Reading a minibinder's interface with a DUF4864 protein

The starting design is an 80-residue minibinder that lays two helices against its target, a DUF4864 domain-containing protein from Hyphomicrobiales.

Target sequence: MRHVLPRLLLALSLFGPLPAWAADEADGASVRTVIERQLDAFARDDAAGAYAHAAPVIREAFPTDGVFMSMVRRGYPPVYRARRHSFADLRELPGGGLEQSVRIEDEAGEDWLAVYTMEKQPDGTWQISGCRLERVASQAA

Starting binder: EEIEFFLKSVKRIIIALEQTYENFKNFGDSDKPDDFLELLDELKEEFKKDDSLSEEEKEFIQEYFEIFKAYIKEEIEKNQ

A model of the two together, with the target as the first chain:
Amino acid sequence: MRHVLPRLLLALSLFGPLPAWAADEADGASVRTVIERQLDAFARDDAAGAYAHAAPVIREAFPTDGVFMSMVRRGYPPVYRARRHSFADLRELPGGGLEQSVRIEDEAGEDWLAVYTMEKQPDGTWQISGCRLERVASQAA
Amino acid sequence: EEIEFFLKSVKRIIIALEQTYENFKNFGDSDKPDDFLELLDELKEEFKKDDSLSEEEKEFIQEYFEIFKAYIKEEIEKNQ
């Protein structure tokens, strides 16, 4: 399996057992599942479901699921109503978090890069600690 | 101690709101600043009801929101 070779290379590196914090396949899959579940919750207007994936830093700034959903609906329309998405780069952050880039097509057909920051909780689950949107500009088009 | 906790929490709220405002502006020539002002009004009401916050924390947040709203209104006027 071509995807096994990258994991085997990481597992066969010059040091001992690979730490869980090295963006391995399991962590990447977990992060992407969380993001997809939140995108699905937005599409269904499930405020509680979407809010369940927000890390403590987000919950402190938006103390109810209702105001959190209002913020997303008003300020993050490509995420609130993503027509299509695909995962791009996954990077490690200082302190053990992960950054997952997601290509999103919005309802108007415009392309965005959503850069998610992910925070691992004490129970081992991942939550979304931030998201910034960048418009994907067409060159000379 | 307790004052440091208060300042840390309020700082995190302020940072998150300023970051959110920058995302609101990413949608071109829309009226997104007006939408953010409405969001701030919703947040003010939610923080007034938040029993986990002291009265001092609530007052500081309310004062910050008024300053931030004034800044945003000034930015809107400069761009018209």
């Amino acid at each position: 399996m071509r995807h096994v070779l990258p994991r085997l290379l990481l597992a066969l590196s010059l040091f001992g057992p690979l730490p869980a914090w090295a963006a391995d396949e399991a962590d990447g899959a977990s992060v992407r599942t969380v993001i997809e579940r939140q995108l699905d919750a937005f599409a269904r207007d499930d405020a509680a479901g979407a809010y369940a994936h927000a890390a403590p830093v987000i919950r402190e700034a938006f103390p109810t699921d209702g105001v959190f959903m209002s913020m997303v609906r008003r300020g993050y329309p490509p995420v609130y109503r993503a027509r299509r998405h695909s995962f791009a780069d996954l990077r490690e952050l200082p302190g053990g978090g992960l950054e997952q880039s997601v290509r999103i097509e919005d309802e108007a057909g415009e392309d965005w890069l959503a850069v998610y920051t992910m925070e691992k909780q004490p129970d081992g689950t991942w939550q979304i600690s931030g998201c910034r949107l960048e418009r994907v500009a067409s060159q000379a088009a | 101690e307790e004052i440091e906790f208060f300042l840390k929490s309020v700082k995190r709220i302020i940072i998150a709101l300023e970051q959110t405002y920058e995302n609101f502006k990413n949608f071109g020539d829309s009226d997104k600043p007006d939408d953010f002002l409405e969001l701030l009004d919703e947040l003010k009401e939610e923080f007034k009801k938040d029993d986990s916050l002291s009265e001092e924390e609530k007052e500081f947040i309310q004062e910050y929101f008024e300053i931030f709203k004034a800044y945003i209104k000034e930015e809107i006027e400069k761009n018209q």

On the binder's first helix, I13, L17 and T20 rest on target A61, F62 and M71, while N23 and N26 hydrogen-bond to the backbone of a target strand. On the second, L39, L43 and F47 add nonpolar contacts. Salt bridges link binder R12 to target E60, and binder E38 and E42 to target R74.

All structures and binding effects here are computational predictions, not measurements. Each round alters the reference, meaning the best design so far.

Round 1 tries I13D/N26S in the first helix, where I13 touches target A61 and N26 hydrogen-bonds to target L133 and R135. Is the pair harmful or helpful to the complex?

Prediction: Harmful. D13 gains a hydrogen bond to the target's A61 backbone but sits near the negative E60, and S26 loses both hydrogen bonds. Charge repulsion and lost bonding may each contribute.

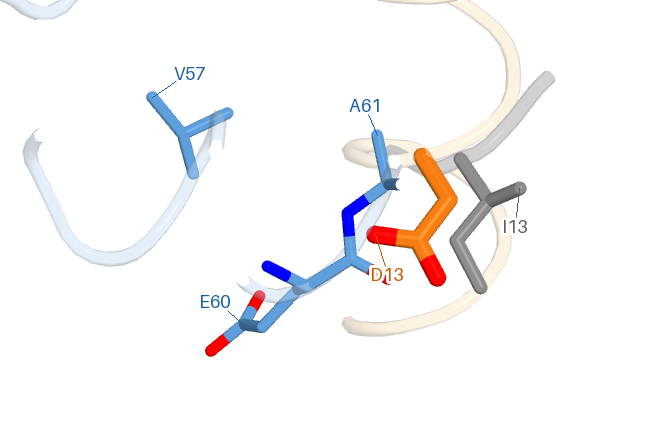
I13D beside target V57, E60 and A61, with the old side chain gray, the new one orange and target residues blue. In every panel, a dashed line is a polar contact in that particular model; a bond that most other predictions lack is treated as absent in the text.

Round 2 makes L39F/E46K in the second helix. L39 lies against target S70 and M71, and E46 against V67. Is this bad news for binding?

Prediction: Yes, very bad news. No reliable bound arrangement emerges, so contacts cannot show whether the larger ring or the reversed charge is responsible.

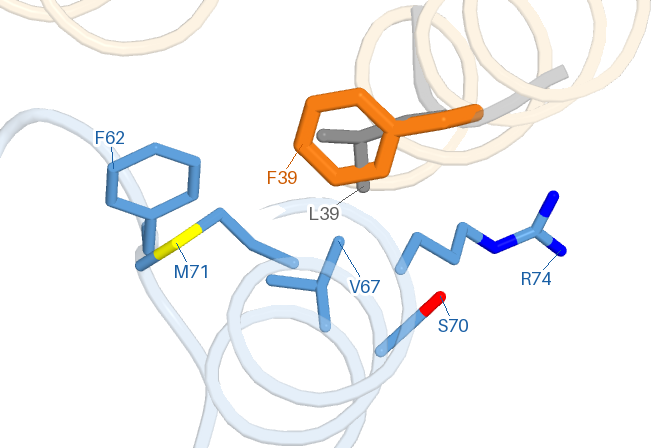
L39F overlaid on the earlier design's pose, with target F62, V67, S70, M71 and R74.

Round 3 tests F27A, removing a first-helix ring that touches target G75, P77, P78 and W112. What is the effect on binding?

Prediction: Strongly positive, and F27A enters the reference. A27 fits against target W112 and L133. Binder N23 trades its hydrogen bond to target Y76 for one to the G75 backbone and settles against L133, while binder F24 reaches target M71. The smaller side chain probably lets the helix seat better.

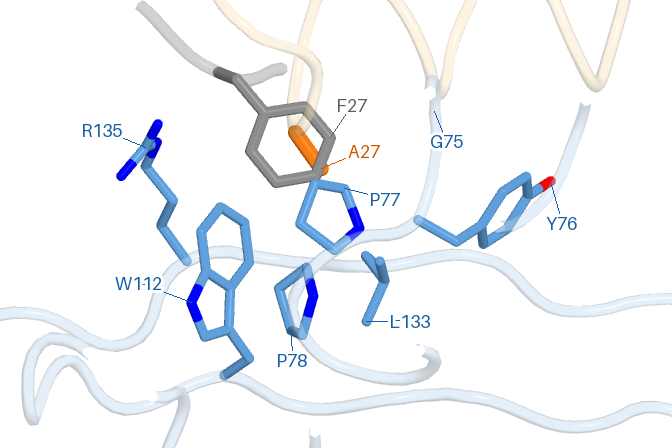
F27A among target G75, Y76, P77, P78, W112, L133 and R135.

Round 4 introduces L39M/L43R. These leucines cover target M71, and F62 and V67, respectively. Does the binder hold on more or less avidly?

Prediction: Far less avidly, it seems, with no dependable placement on the target. Putting arginine's charge on a nonpolar patch is a plausible cause, though neither swap is tested alone.

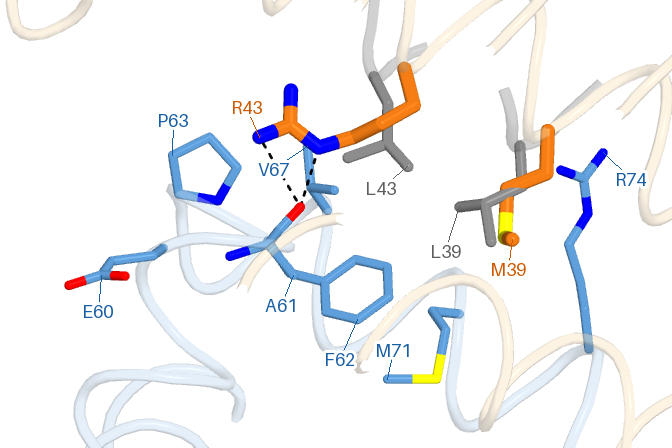
L39M/L43R with target E60, A61, F62, P63, V67, M71 and R74.

Round 5 brings R12K/E38Y, replacing the salt-bridge partners of target E60 and R74. Weaker or stronger?

Prediction: Much weaker. K12 hardly reaches E60, and Y38 leans on R74 with no charge to offer. Binder N26 also loses its hydrogen bond to target L133. The two missing salt bridges likely matter; lysine keeps arginine's charge but lacks its reach.

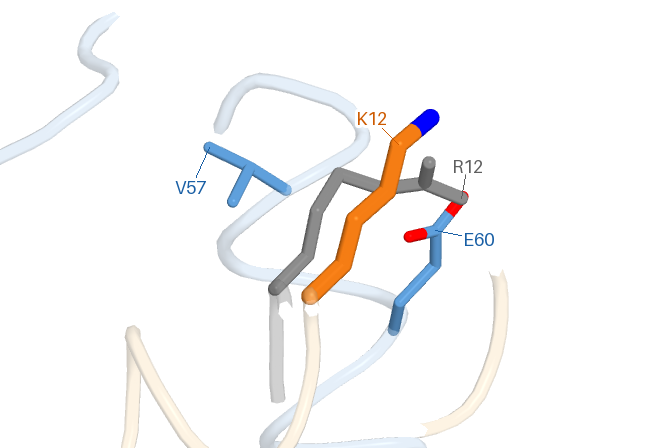
R12K near target V57 and E60.

Round 6 tries R12V/I13V. R12 pairs with target E60, and I13 now touches both E60 and A61. Do two valines harm or help the complex?

Prediction: They harm it greatly. V12 touches target V57, but the salt bridge is gone, and V13 only grazes E60 and A61. Losing charge and reach together probably loosens this part of the helix.

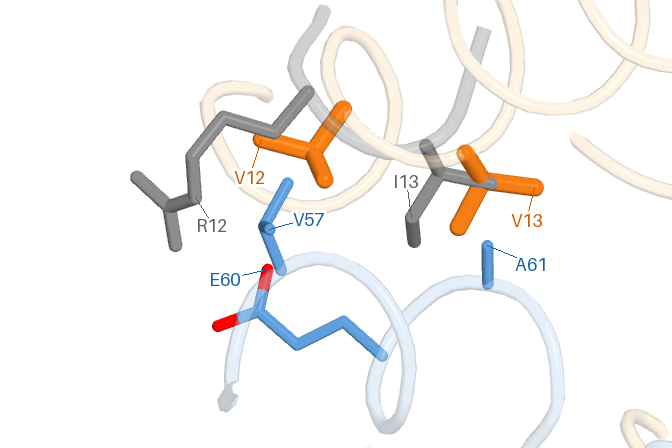
R12V/I13V facing target V57, E60 and A61.

Round 7 makes D35L in the second helix. D35 rests against target R74 and hydrogen-bonds to it through its own backbone. Is leucine bad news here?

Prediction: Yes, it is bad news. The backbone bond survives, but the packing against R74 goes, and binder F24 loses target M71. An acidic side chain presumably suits the neighboring arginine better.

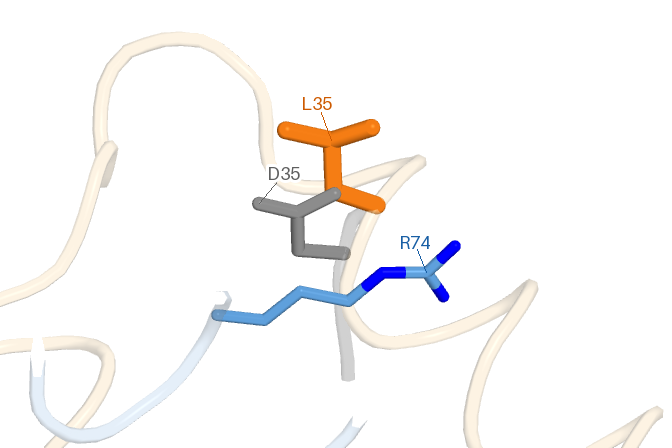
D35L next to target R74.

Round 8 tests E42G/F47Y on the same helix. E42 hydrogen-bonds to target S70 and pairs with R74, while F47 covers target A61 and P63. What is the effect on binding?

Prediction: Strongly negative. Y47 keeps the ring's contacts and adds a hydrogen bond to the A61 backbone, but G42 gives up both polar links. That loss, along with glycine's tendency to destabilize helices, may outweigh any gain.

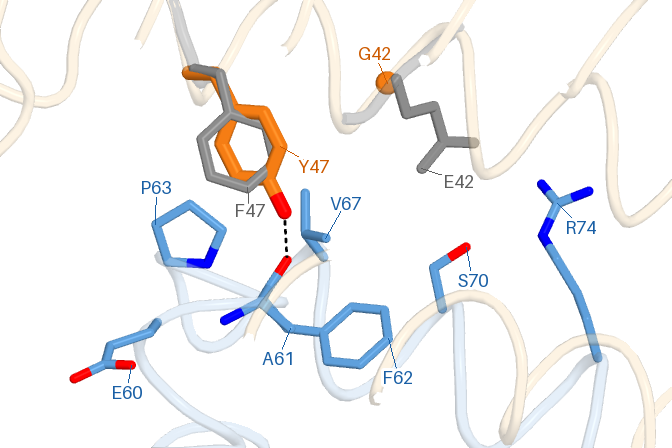
E42G/F47Y with target E60, A61, F62, P63, V67, S70 and R74.

Round 9 introduces I13H, where isoleucine meets target E60 and A61. Does the binder attach more or less avidly?

Prediction: Less avidly, it seems. H13 keeps only the A61 contact, and a new salt bridge from binder D35 to target R74 does not compensate. The flat, polar ring may fit this spot less well.

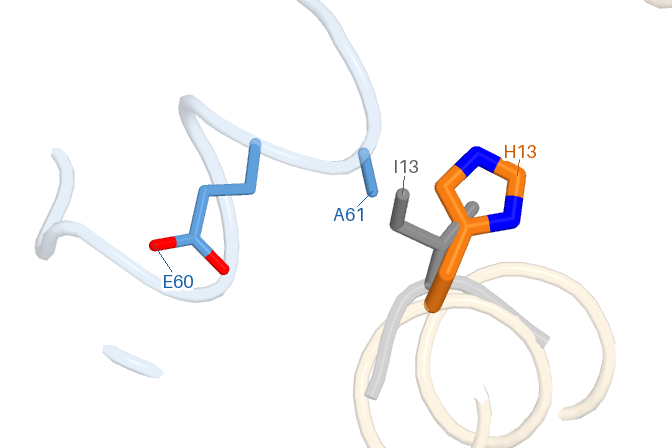
I13H beside target E60 and A61.

Round 10 tries I13V alone, shortening the side chain that lies on target E60 and A61. Weaker or stronger?

Prediction: Weaker. V13 touches the same residues, so the contacts do not explain the drop.

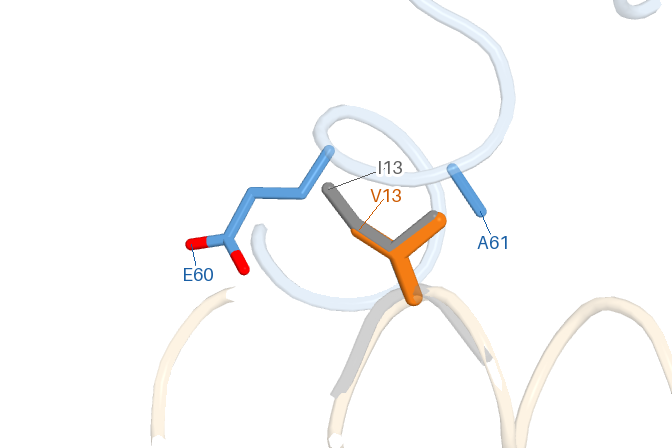
I13V beside target E60 and A61.

Round 11 makes N23D/L39I. N23 hydrogen-bonds to the target backbone at G75 and L133 and rests on Y76 and L133; binder L39 covers target M71. Is this harmful or helpful?

Prediction: Very harmful, and the binder's position becomes uncertain. Aspartate cannot donate side-chain hydrogen bonds as asparagine does, which may matter, although isoleucine's different branching could too.

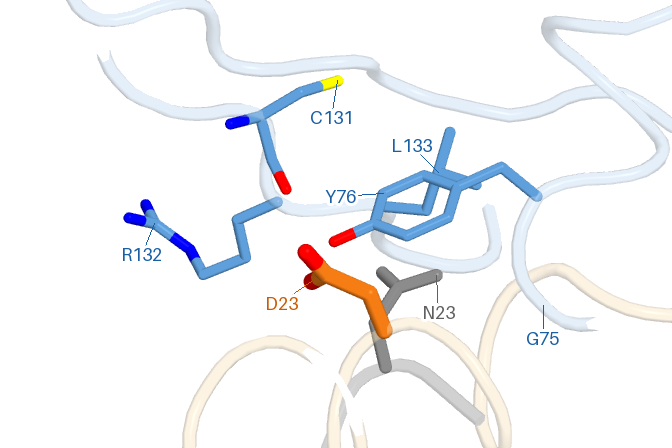
N23D overlaid on the earlier design's pose, with target G75, Y76, C131, R132 and L133.

Round 12 tests F24Q, at a first-helix ring spanning target M71, R74 and G75. Would that be bad news for binding?

Prediction: Yes, very bad news. This single swap leaves no convincing model of the complex, suggesting that the ring is an anchor which a flexible, polar side chain cannot replace.

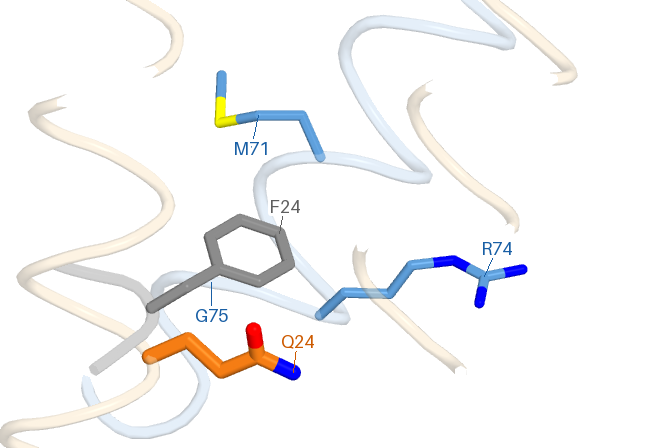
F24Q with target M71, R74 and G75.

Round 13 brings L43P/E46W. L43 sits on target F62 and V67, and E46 lies by V67 in the starting design. What is the effect on binding?

Prediction: Strongly negative, with no trustworthy docking. Proline probably disrupts the second helix, though the bulky tryptophan may share the blame.

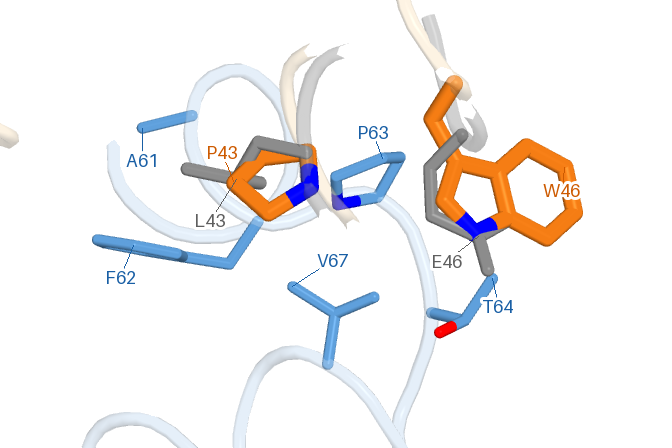
L43P/E46W with target A61, F62, P63, T64 and V67.

Round 14 tries N23Q/F24A. N23 bonds to the backbone of target G75 and L133, and F24 covers target M71, R74 and G75. Is binding more or less avid?

Prediction: Far less avid, apparently. The binder finds no well-defined position. Removing the ring could be enough, given round 12, and the longer amide may also misplace its hydrogen bonds.

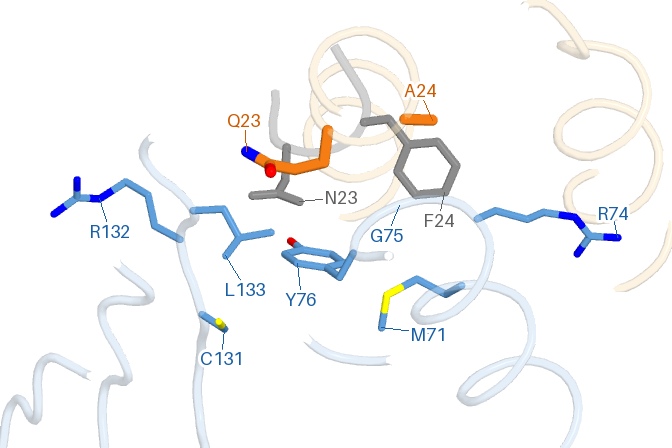
N23Q/F24A with target M71, R74, G75, Y76, C131, R132 and L133.

Round 15 makes T20N/D35W, one swap in each helix. T20 nestles against target F62 and M71, and D35 against target R74. Weaker or stronger?

Prediction: Much weaker, leaving no reliable contacts to read. Asparagine may be too polar for its patch, and tryptophan, like leucine earlier, removes a negative charge beside R74.

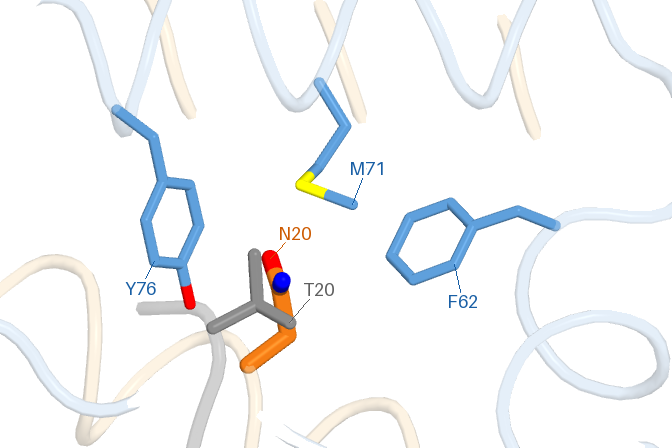
T20N with target F62, M71 and Y76.

Round 16 tests S9T/A16Q in the first helix. S9 has no consistent contact with the target, and A16 only brushes target A61. Is the pair harmful or helpful?

Prediction: Helpful, and both swaps join the reference. T9 just grazes target E60, while Q16 lies against target I58 and A61. Glutamine's longer reach plausibly adds useful packing, but the two effects are not separated.

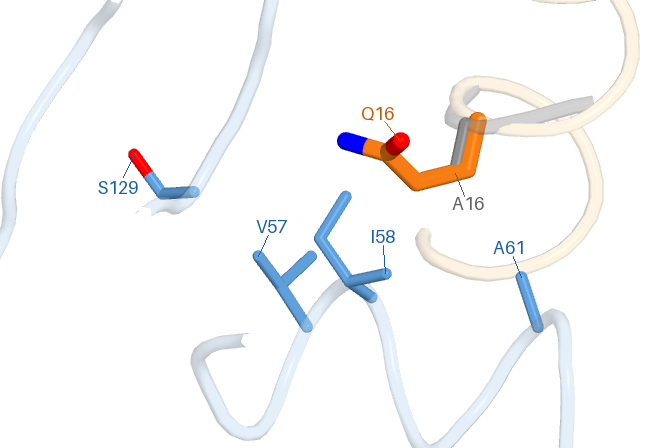
A16Q with target V57, I58, A61 and S129.

The best design overall carries S9T/A16Q/F27A. It is predicted to bind far better than the start, with a confidently modelled interface.

Final binder: EEIEFFLKTVKRIIIQLEQTYENFKNAGDSDKPDDFLELLDELKEEFKKDDSLSEEEKEFIQEYFEIFKAYIKEEIEKNQ

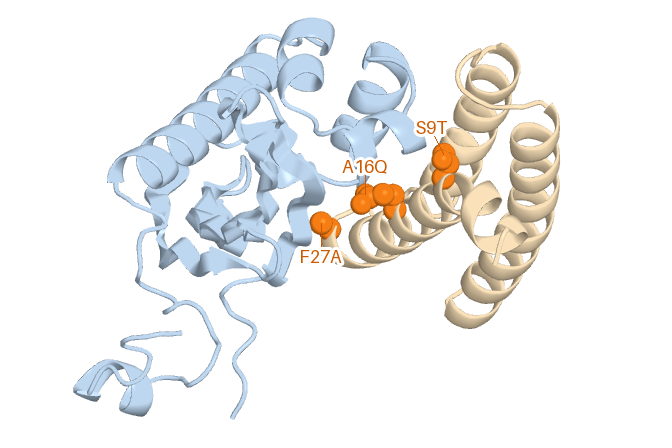
The final complex, with the target pale blue, the binder pale orange and side chains that differ from the start as orange spheres.

What does this target want from a binder? The predictions favor a largely nonpolar face over target A61, F62, P63, V67 and M71, supplied by binder isoleucine at 13, leucines at 17, 39 and 43, threonine at 20, and phenylalanines at 24 and 47. Around it, they favor binder N23 and N26 for hydrogen bonds to the target backbone, R12 opposite target E60, and acidic D35, E38 and E42 around target R74. They prefer a small alanine at binder position 27 and welcome glutamine at 16 together with threonine at 9.

Single swaps argue against a bulky ring at 27, glutamine at 24, leucine at 35, and valine or histidine at 13. Paired swaps suggest, less directly, avoiding broken salt bridges, altered asparagines, charge on the nonpolar face, and proline or glycine within the second helix.